# Mutational analysis of a minibinder against mRNA interferase RelE/StbE

The target was the mRNA interferase RelE/StbE from Gammaproteobacteria.

Target sequence: MTYELEFSEKAWKEWQKLGPTLKEQFKKKLQERLVNPHVPADRLSGLGNAYKIKLRTAGYRLVYRVVDEVLVVTVIAVGKRERGSVYQQARKR

Starting binder sequence: ENHVRIYTLDRMAREAERFFRQGKLSEAQYREIRRLLARARRRGDAAAAERAFAMLRPLTGDDGQYVLIYLQ

Predicted starting complex, target first:
């Protein structure tokens, strides 16, 4: 079962600022998550059905929310992990 | 809030079938989209994916923002 993919407008703008290498790395991870989006090890506490994707070599994170009722993964934040900014932005969204 | 909806290869396949069943695509158009999607999957042919996207995008009927992200 494969989920549909969306971005919030703010997350889309953040995505567009990424270089092509980071975009390709996140695309591969997103493809896997669209098949199996509930990954307990990456669940963000206090944010409901929200999860992170980490890149193995970069300090970048992507945060998505899962809406099982309509089979959608919505990316709500993309950014550097440093100083917690990506997670702070995800909480405001 | 306006979300950016992502057309993946899988989403294009599902939308093509739905539009065909609704009579919005001819049999020839549907077969062509299916052929283009198969090429995109099999060979990583981004141009084939873009052609399929171009055939489907006008049929959505809403002015929501749709963007192709080519996922394998």
């Amino acid at each position: 079962m494969t989920y549909e993919l969306e971005f919030s407008e703010k997350a889309w703008k953040e995505w567009q600022k990424l270089g092509p290498t980071l975009k390709e790395q996140f695309k591969k991870k997103l493809q896997e998550r669209l098949v199996n989006p509930h990954v307990p090890a990456d669940r963000l506490s206090g944010l409901g059905n929200a999860y992170k994707i980490k890149l193995r070599t970069a300090g970048y994170r992507l945060v998505y929310r899962v809406v099982d009722e309509v089979l959608v993964v919505t990316v709500i934040a993309v950014g550097k992990r440093e100083r917690g900014s990506v997670y702070q932005q995800a909480r405001k969204r | 809030e306006n979300h950016v909806r992502i057309y993946t290869l899988d989403r294009m396949a599902r939308e093509a079938e739905r539009f065909f069943r609704q009579g919005k695509l001819s049999e020839a158009q549907y077969r062509e989209i299916r052929r283009l999607l198969a090429r995109a999957r099999r060979r990583g042919d981004a141009a084939a994916a873009e052609r399929a996207f171009a055939m489907l995008r006008p049929l959505t009927g809403d002015d929501g923002q749709y963007v192709l992200i080519y996922l394998q």

All structures and binding effects were computed rather than measured, and experiments might show otherwise.

## 1. R11->V

With R11->V included, the binder was predicted to underperform the parent sequence, here the starting design. R11, in the binder's first helix, had rested against target E4, whereas the mutant could not be placed reliably. A short, uncharged valine may be a poor partner for that glutamate.

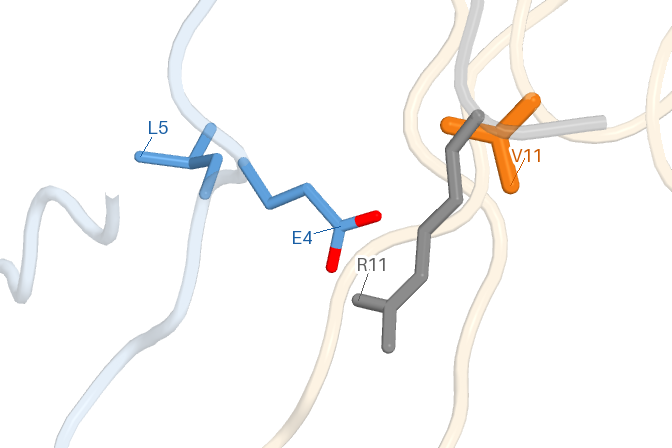
R11->V near target E4 and L5, with the old side chain in gray, the new one in orange and target residues in blue. These views use one predicted model apiece and draw its polar contacts as dashes; only those that persist from model to model count as bonds in the text.

## 2. I6->L

The modeled interaction between the target and the I6->L mutant suffered. In the binder's first strand, I6 had formed a backbone hydrogen bond with target L5 and touched L5 and F7. The mutant's position was uncertain. Leucine is similarly hydrophobic but branches differently, suggesting that shape mattered here.

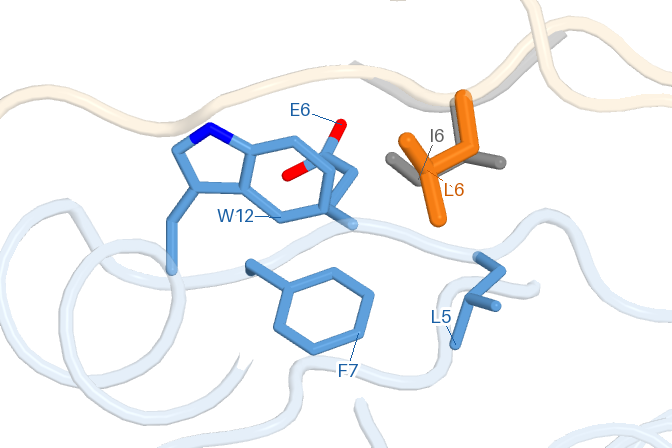
I6->L beside target L5, E6, F7 and W12.

## 3. R14->Y

R14->Y was predicted to impair binding severely. It removed the first-helix arginine that had formed a salt bridge with target E4, and no dependable binding mode emerged. This mutant alone could not distinguish the loss of charge from the addition of a bulky ring.

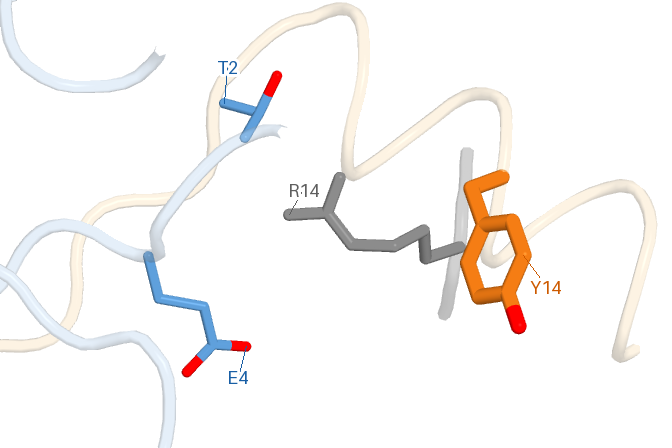
R14->Y near target T2 and E4.

## 4. R11->N/Q72->E

When R11->N/Q72->E was modeled, the complex was strongly destabilized. Binder R11 had contacted target E4, and the backbone of the terminal Q72 had hydrogen-bonded to target Q31. The mutant had no reliable placement, and the effects of the two mutations could not be separated.

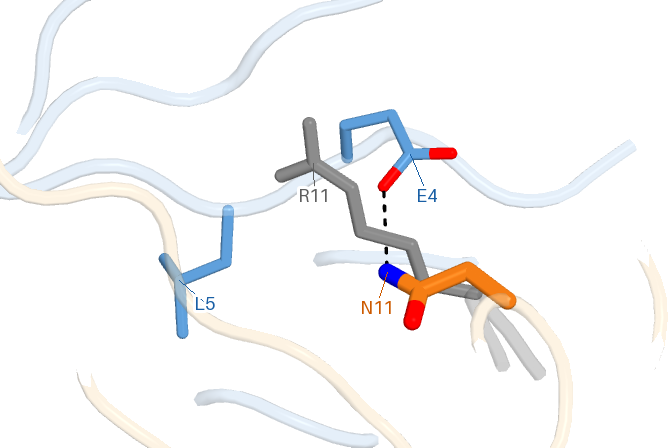
R11->N near target E4 and L5.

## 5. T60->A

Against the target, the T60->A mutant was predicted to perform better than the parent sequence. Neither residue at this third-helix position made a persistent target contact, so contacts did not explain the gain. Alanine favors helices and may have steadied the binder's fold. The mutation was carried forward.

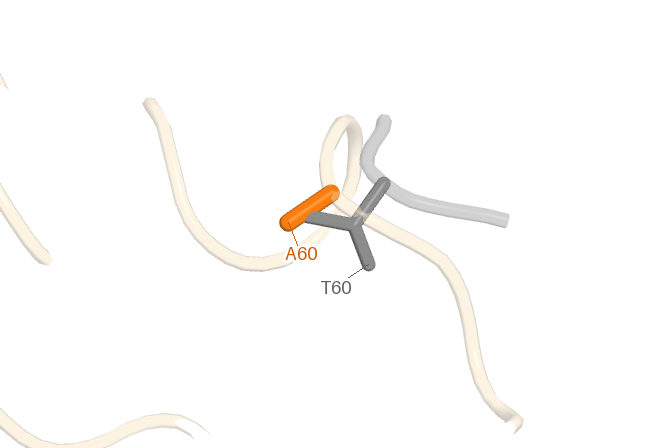
T60->A, with no target residue near enough to be shown.

## 6. R14->A

With R14->A, predicted binding stayed put. Alanine gave up the salt bridge to target E4 and made no lasting contact in its place. The bridge therefore appeared dispensable, and the earlier tyrosine penalty more likely arose from tyrosine itself. The parent sequence kept R14.

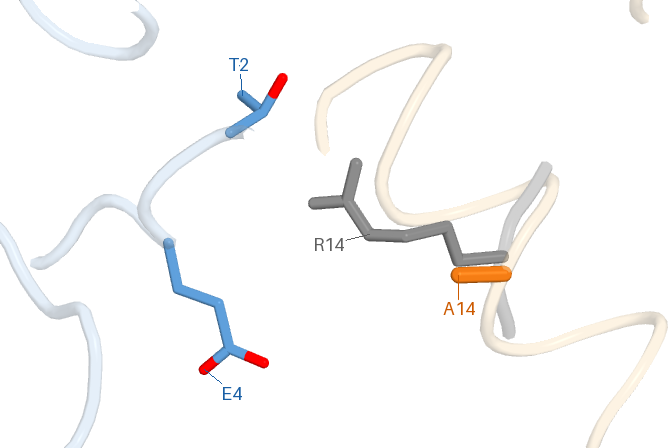
R14->A near target T2 and E4.

## 7. I6->Y/Q72->Y

A binder carrying I6->Y/Q72->Y was expected to fall far short of the parent sequence. Binder I6 had lain against target L5 and F7, and the Q72 backbone had bonded to target Q31. The mutant's contacts could not be established. Tyrosine may have crowded position 6, although neither mutation was tested alone.

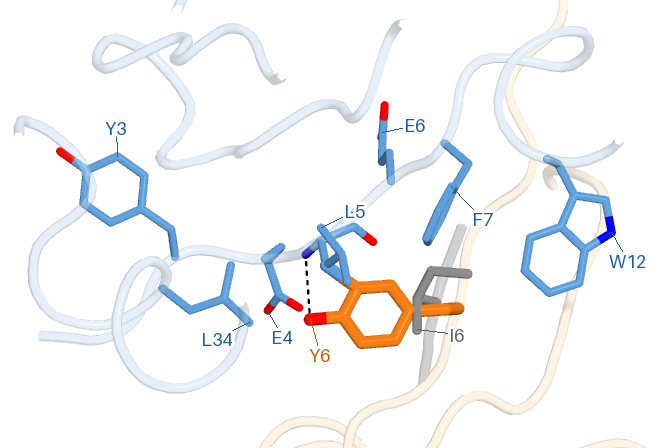
I6->Y among target residues including L5, F7, W12 and L34.

## 8. N2->K

The computed interaction between the target and the N2->K mutant was essentially unaffected. In the binder's N-terminal loop, lysine touched target E9 as asparagine had. The added positive charge produced no salt bridge, and the mutation was not retained.

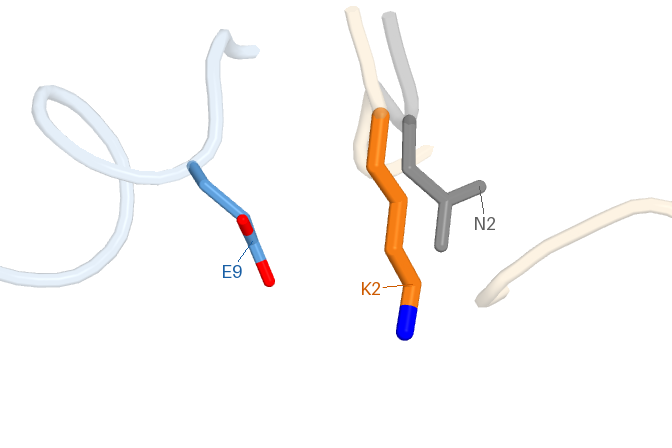
N2->K beside target E9.

## 9. V4->D/L71->W

V4->D/L71->W was predicted to weaken binding greatly. Binder V4 had paired with the backbone of target F7 and touched W12, while L71, in the binder's C-terminal loop, had leaned on target K27 and Q31. No trustworthy arrangement was obtained for the mutant. A charge beside the aromatic surface, excess bulk at position 71, or both could have been responsible.

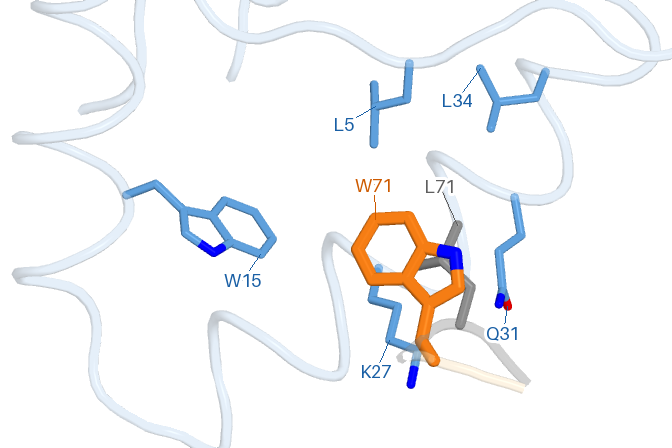
L71->W among target L5, W15, K27, Q31 and L34.

## 10. N2->R

When N2->R was modeled, the stability of the complex was about the same. Arginine preserved the contact with target E9, but, as with lysine, a positive charge beside this glutamate brought no evident advantage. N2 remained in the parent sequence.

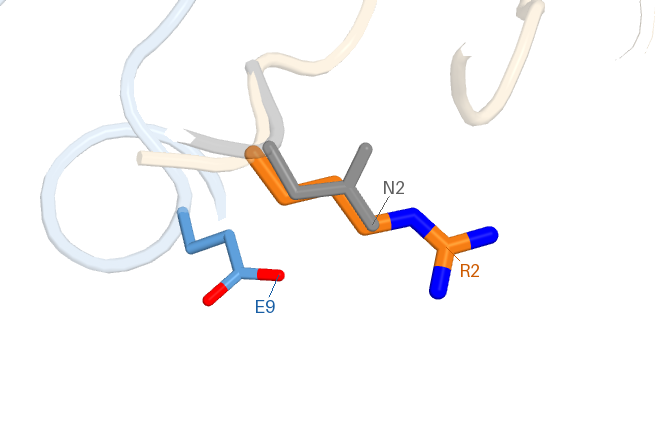
N2->R beside target E9.

## 11. V4->I

The V4->I mutant was predicted to perform on par with the parent sequence. Isoleucine maintained both the backbone hydrogen bond to target F7 and the contact with target W12. Both side chains are hydrophobic and beta-branched, which probably suited this strand position equally well. V4 was kept.

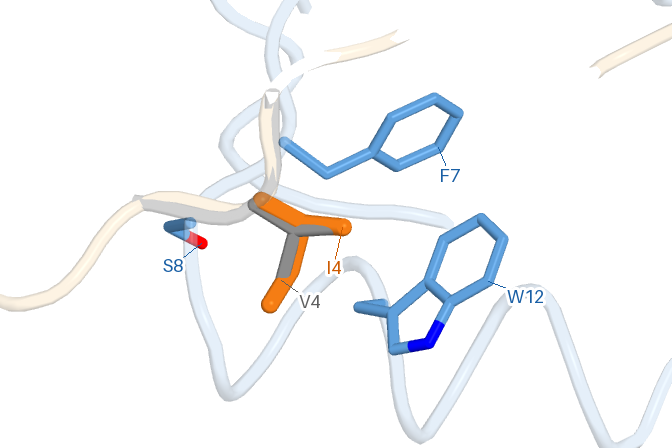
V4->I beside target F7, S8 and W12.

## 12. R14->H

For R14->H, computed binding held level. Histidine, like alanine, lost the salt bridge to target E4 and formed no stable replacement. Since this smaller ring was tolerated, tyrosine's size may have been its drawback. The parent sequence was unchanged.

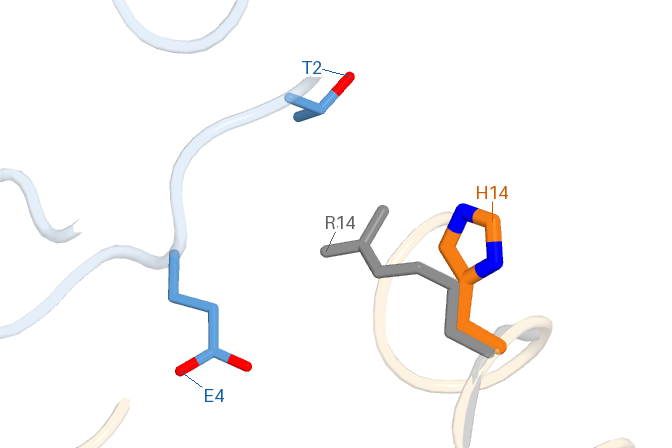
R14->H near target T2 and E4.

## 13. A46->E/Y70->V

With A46->E/Y70->V included, the binder was predicted to outbind the parent sequence. Position 46, in the third helix, had no consistent target contact before or after. In the C-terminal loop, Y70 had only grazed target K27, whereas V70 hydrogen-bonded to it through the backbone. The smaller side chain may have let the loop settle against the target, but neither mutation could be credited alone. Both were carried forward.

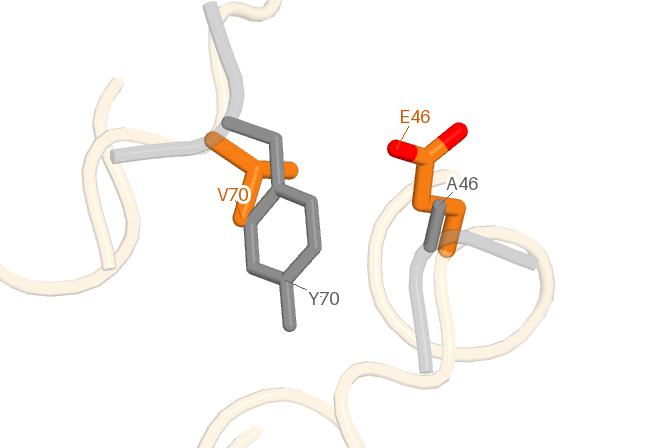
A46->E/Y70->V, with no target residue near enough to be shown.

## 14. R11->Y

The predicted interaction between the target and the R11->Y mutant suffered badly. In this parent sequence, binder R11 both touched target E4 and formed a salt bridge with it. Tyrosine stayed in contact but lost the bridge. Together with the valine result, this suggested a preference for a long, positively charged side chain.

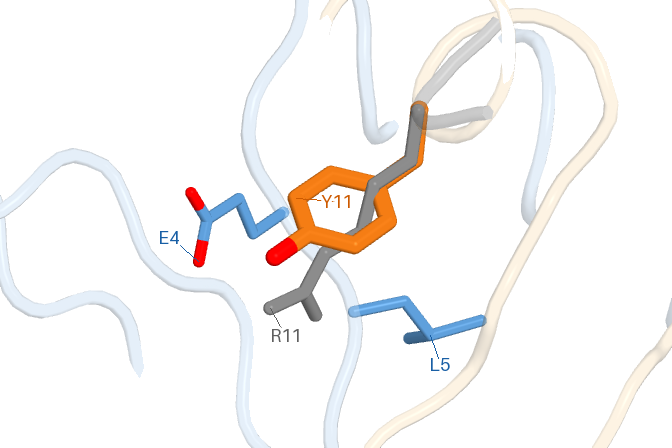
R11->Y near target E4 and L5.

## 15. V67->A

V67->A improved predicted binding. In the binder's second strand, alanine still contacted target W12, and binder I6 now reached that tryptophan too. Trimming the side chain may have allowed a closer fit around the indole ring. The mutation joined the parent sequence.

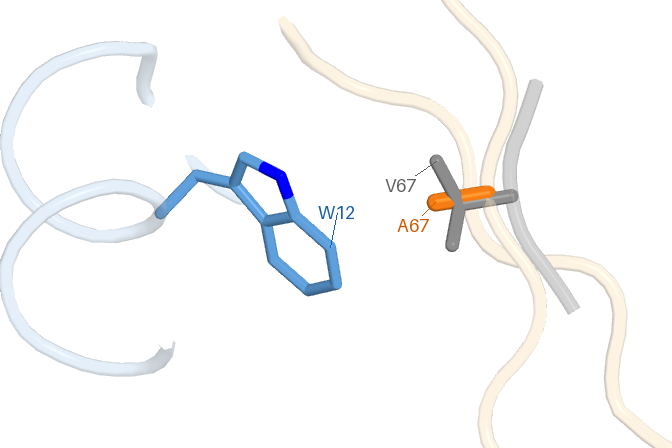
V67->A beside target W12.

## 16. I6->F/L71->G

When I6->F/L71->G was modeled, the complex was greatly destabilized. Binder I6 had contacted target L5, F7 and W12, and binder L71 had met K27 and Q31. The mutant could not be positioned with confidence. Phenylalanine may have overfilled one site while glycine emptied the other, but their separate costs were unknown.

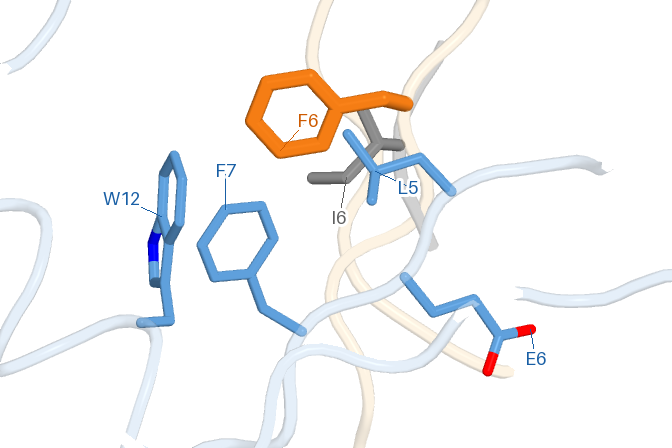
I6->F beside target L5, E6, F7 and W12.

## 17. A67->L/I69->R

Against the target, the A67->L/I69->R mutant was predicted to perform far worse than the parent sequence. In the second strand, I69 had nestled among target F7, W12, W15 and K27. Arginine reached only W12, and L67 lost the W12 contact that alanine had made.

The binder also shifted. Its N2 gained a backbone hydrogen bond with target E9, but R5, V70 and L71 lost their respective interactions with target E6, K27 and Q31. Charge in a largely aromatic site and bulk at position 67 were both plausible causes.

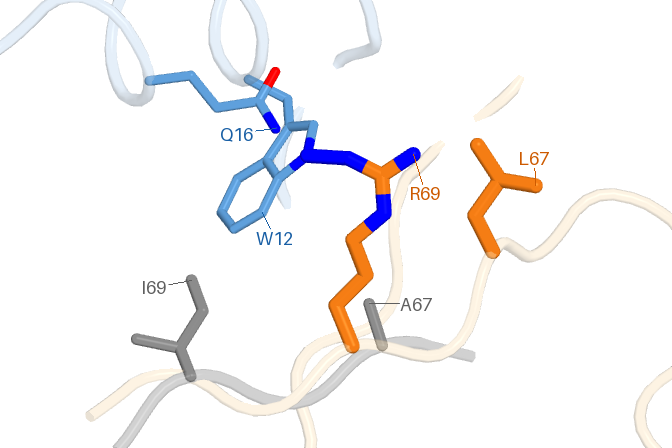
A67->L/I69->R near target W12 and Q16, with the previous binder superimposed on the new pose.

## Best design and target preferences

The best design combined A46->E/T60->A/V67->A/Y70->V. It was predicted to bind far better than the starting design, and its interface was modeled with confidence.

Final binder sequence: ENHVRIYTLDRMAREAERFFRQGKLSEAQYREIRRLLARARRRGDEAAAERAFAMLRPLAGDDGQYALIVLQ

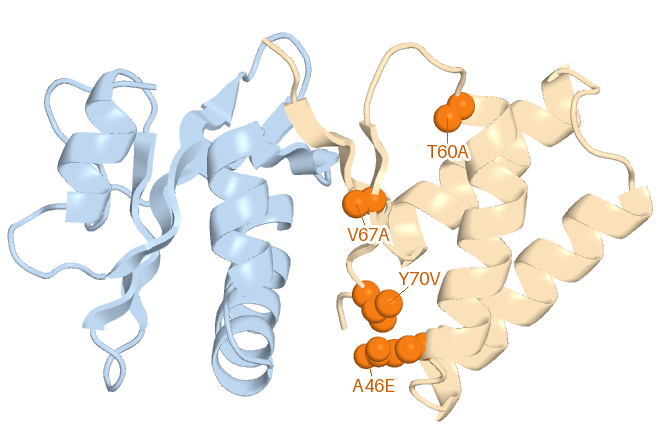
The final complex, with the target in pale blue, the binder in pale orange and side chains that differ from the start as orange spheres.

The predictions favored a binder that paired its first strand with the target's, through backbone bonds from V4 and I6 to target F7 and L5, while binder H3 and R5 contacted target E6. Hydrophobic side chains covered target F7, W12 and W15: valine or isoleucine at position 4, isoleucine at 6 and 69, and a small alanine at 67. The V70 backbone and L71 extended the interface to target K27, with L71 also reaching Q31.

Near target E4, arginine was preferred at binder position 11, although it made no steady contact in the final model. Position 14 accepted arginine, alanine or histidine, and position 2 gained nothing from positive charge. Away from the interface, alanine was favored at 60. Binder E46 ended up near the like-charged target E24, and its own value was unresolved.

The predictions argued against leucine at 6, valine or tyrosine at 11, and tyrosine at 14. On the less specific evidence of double mutants, they also disfavored aromatic residues at 6, aspartate at 4, leucine at 67, arginine at 69, and tryptophan or glycine at 71.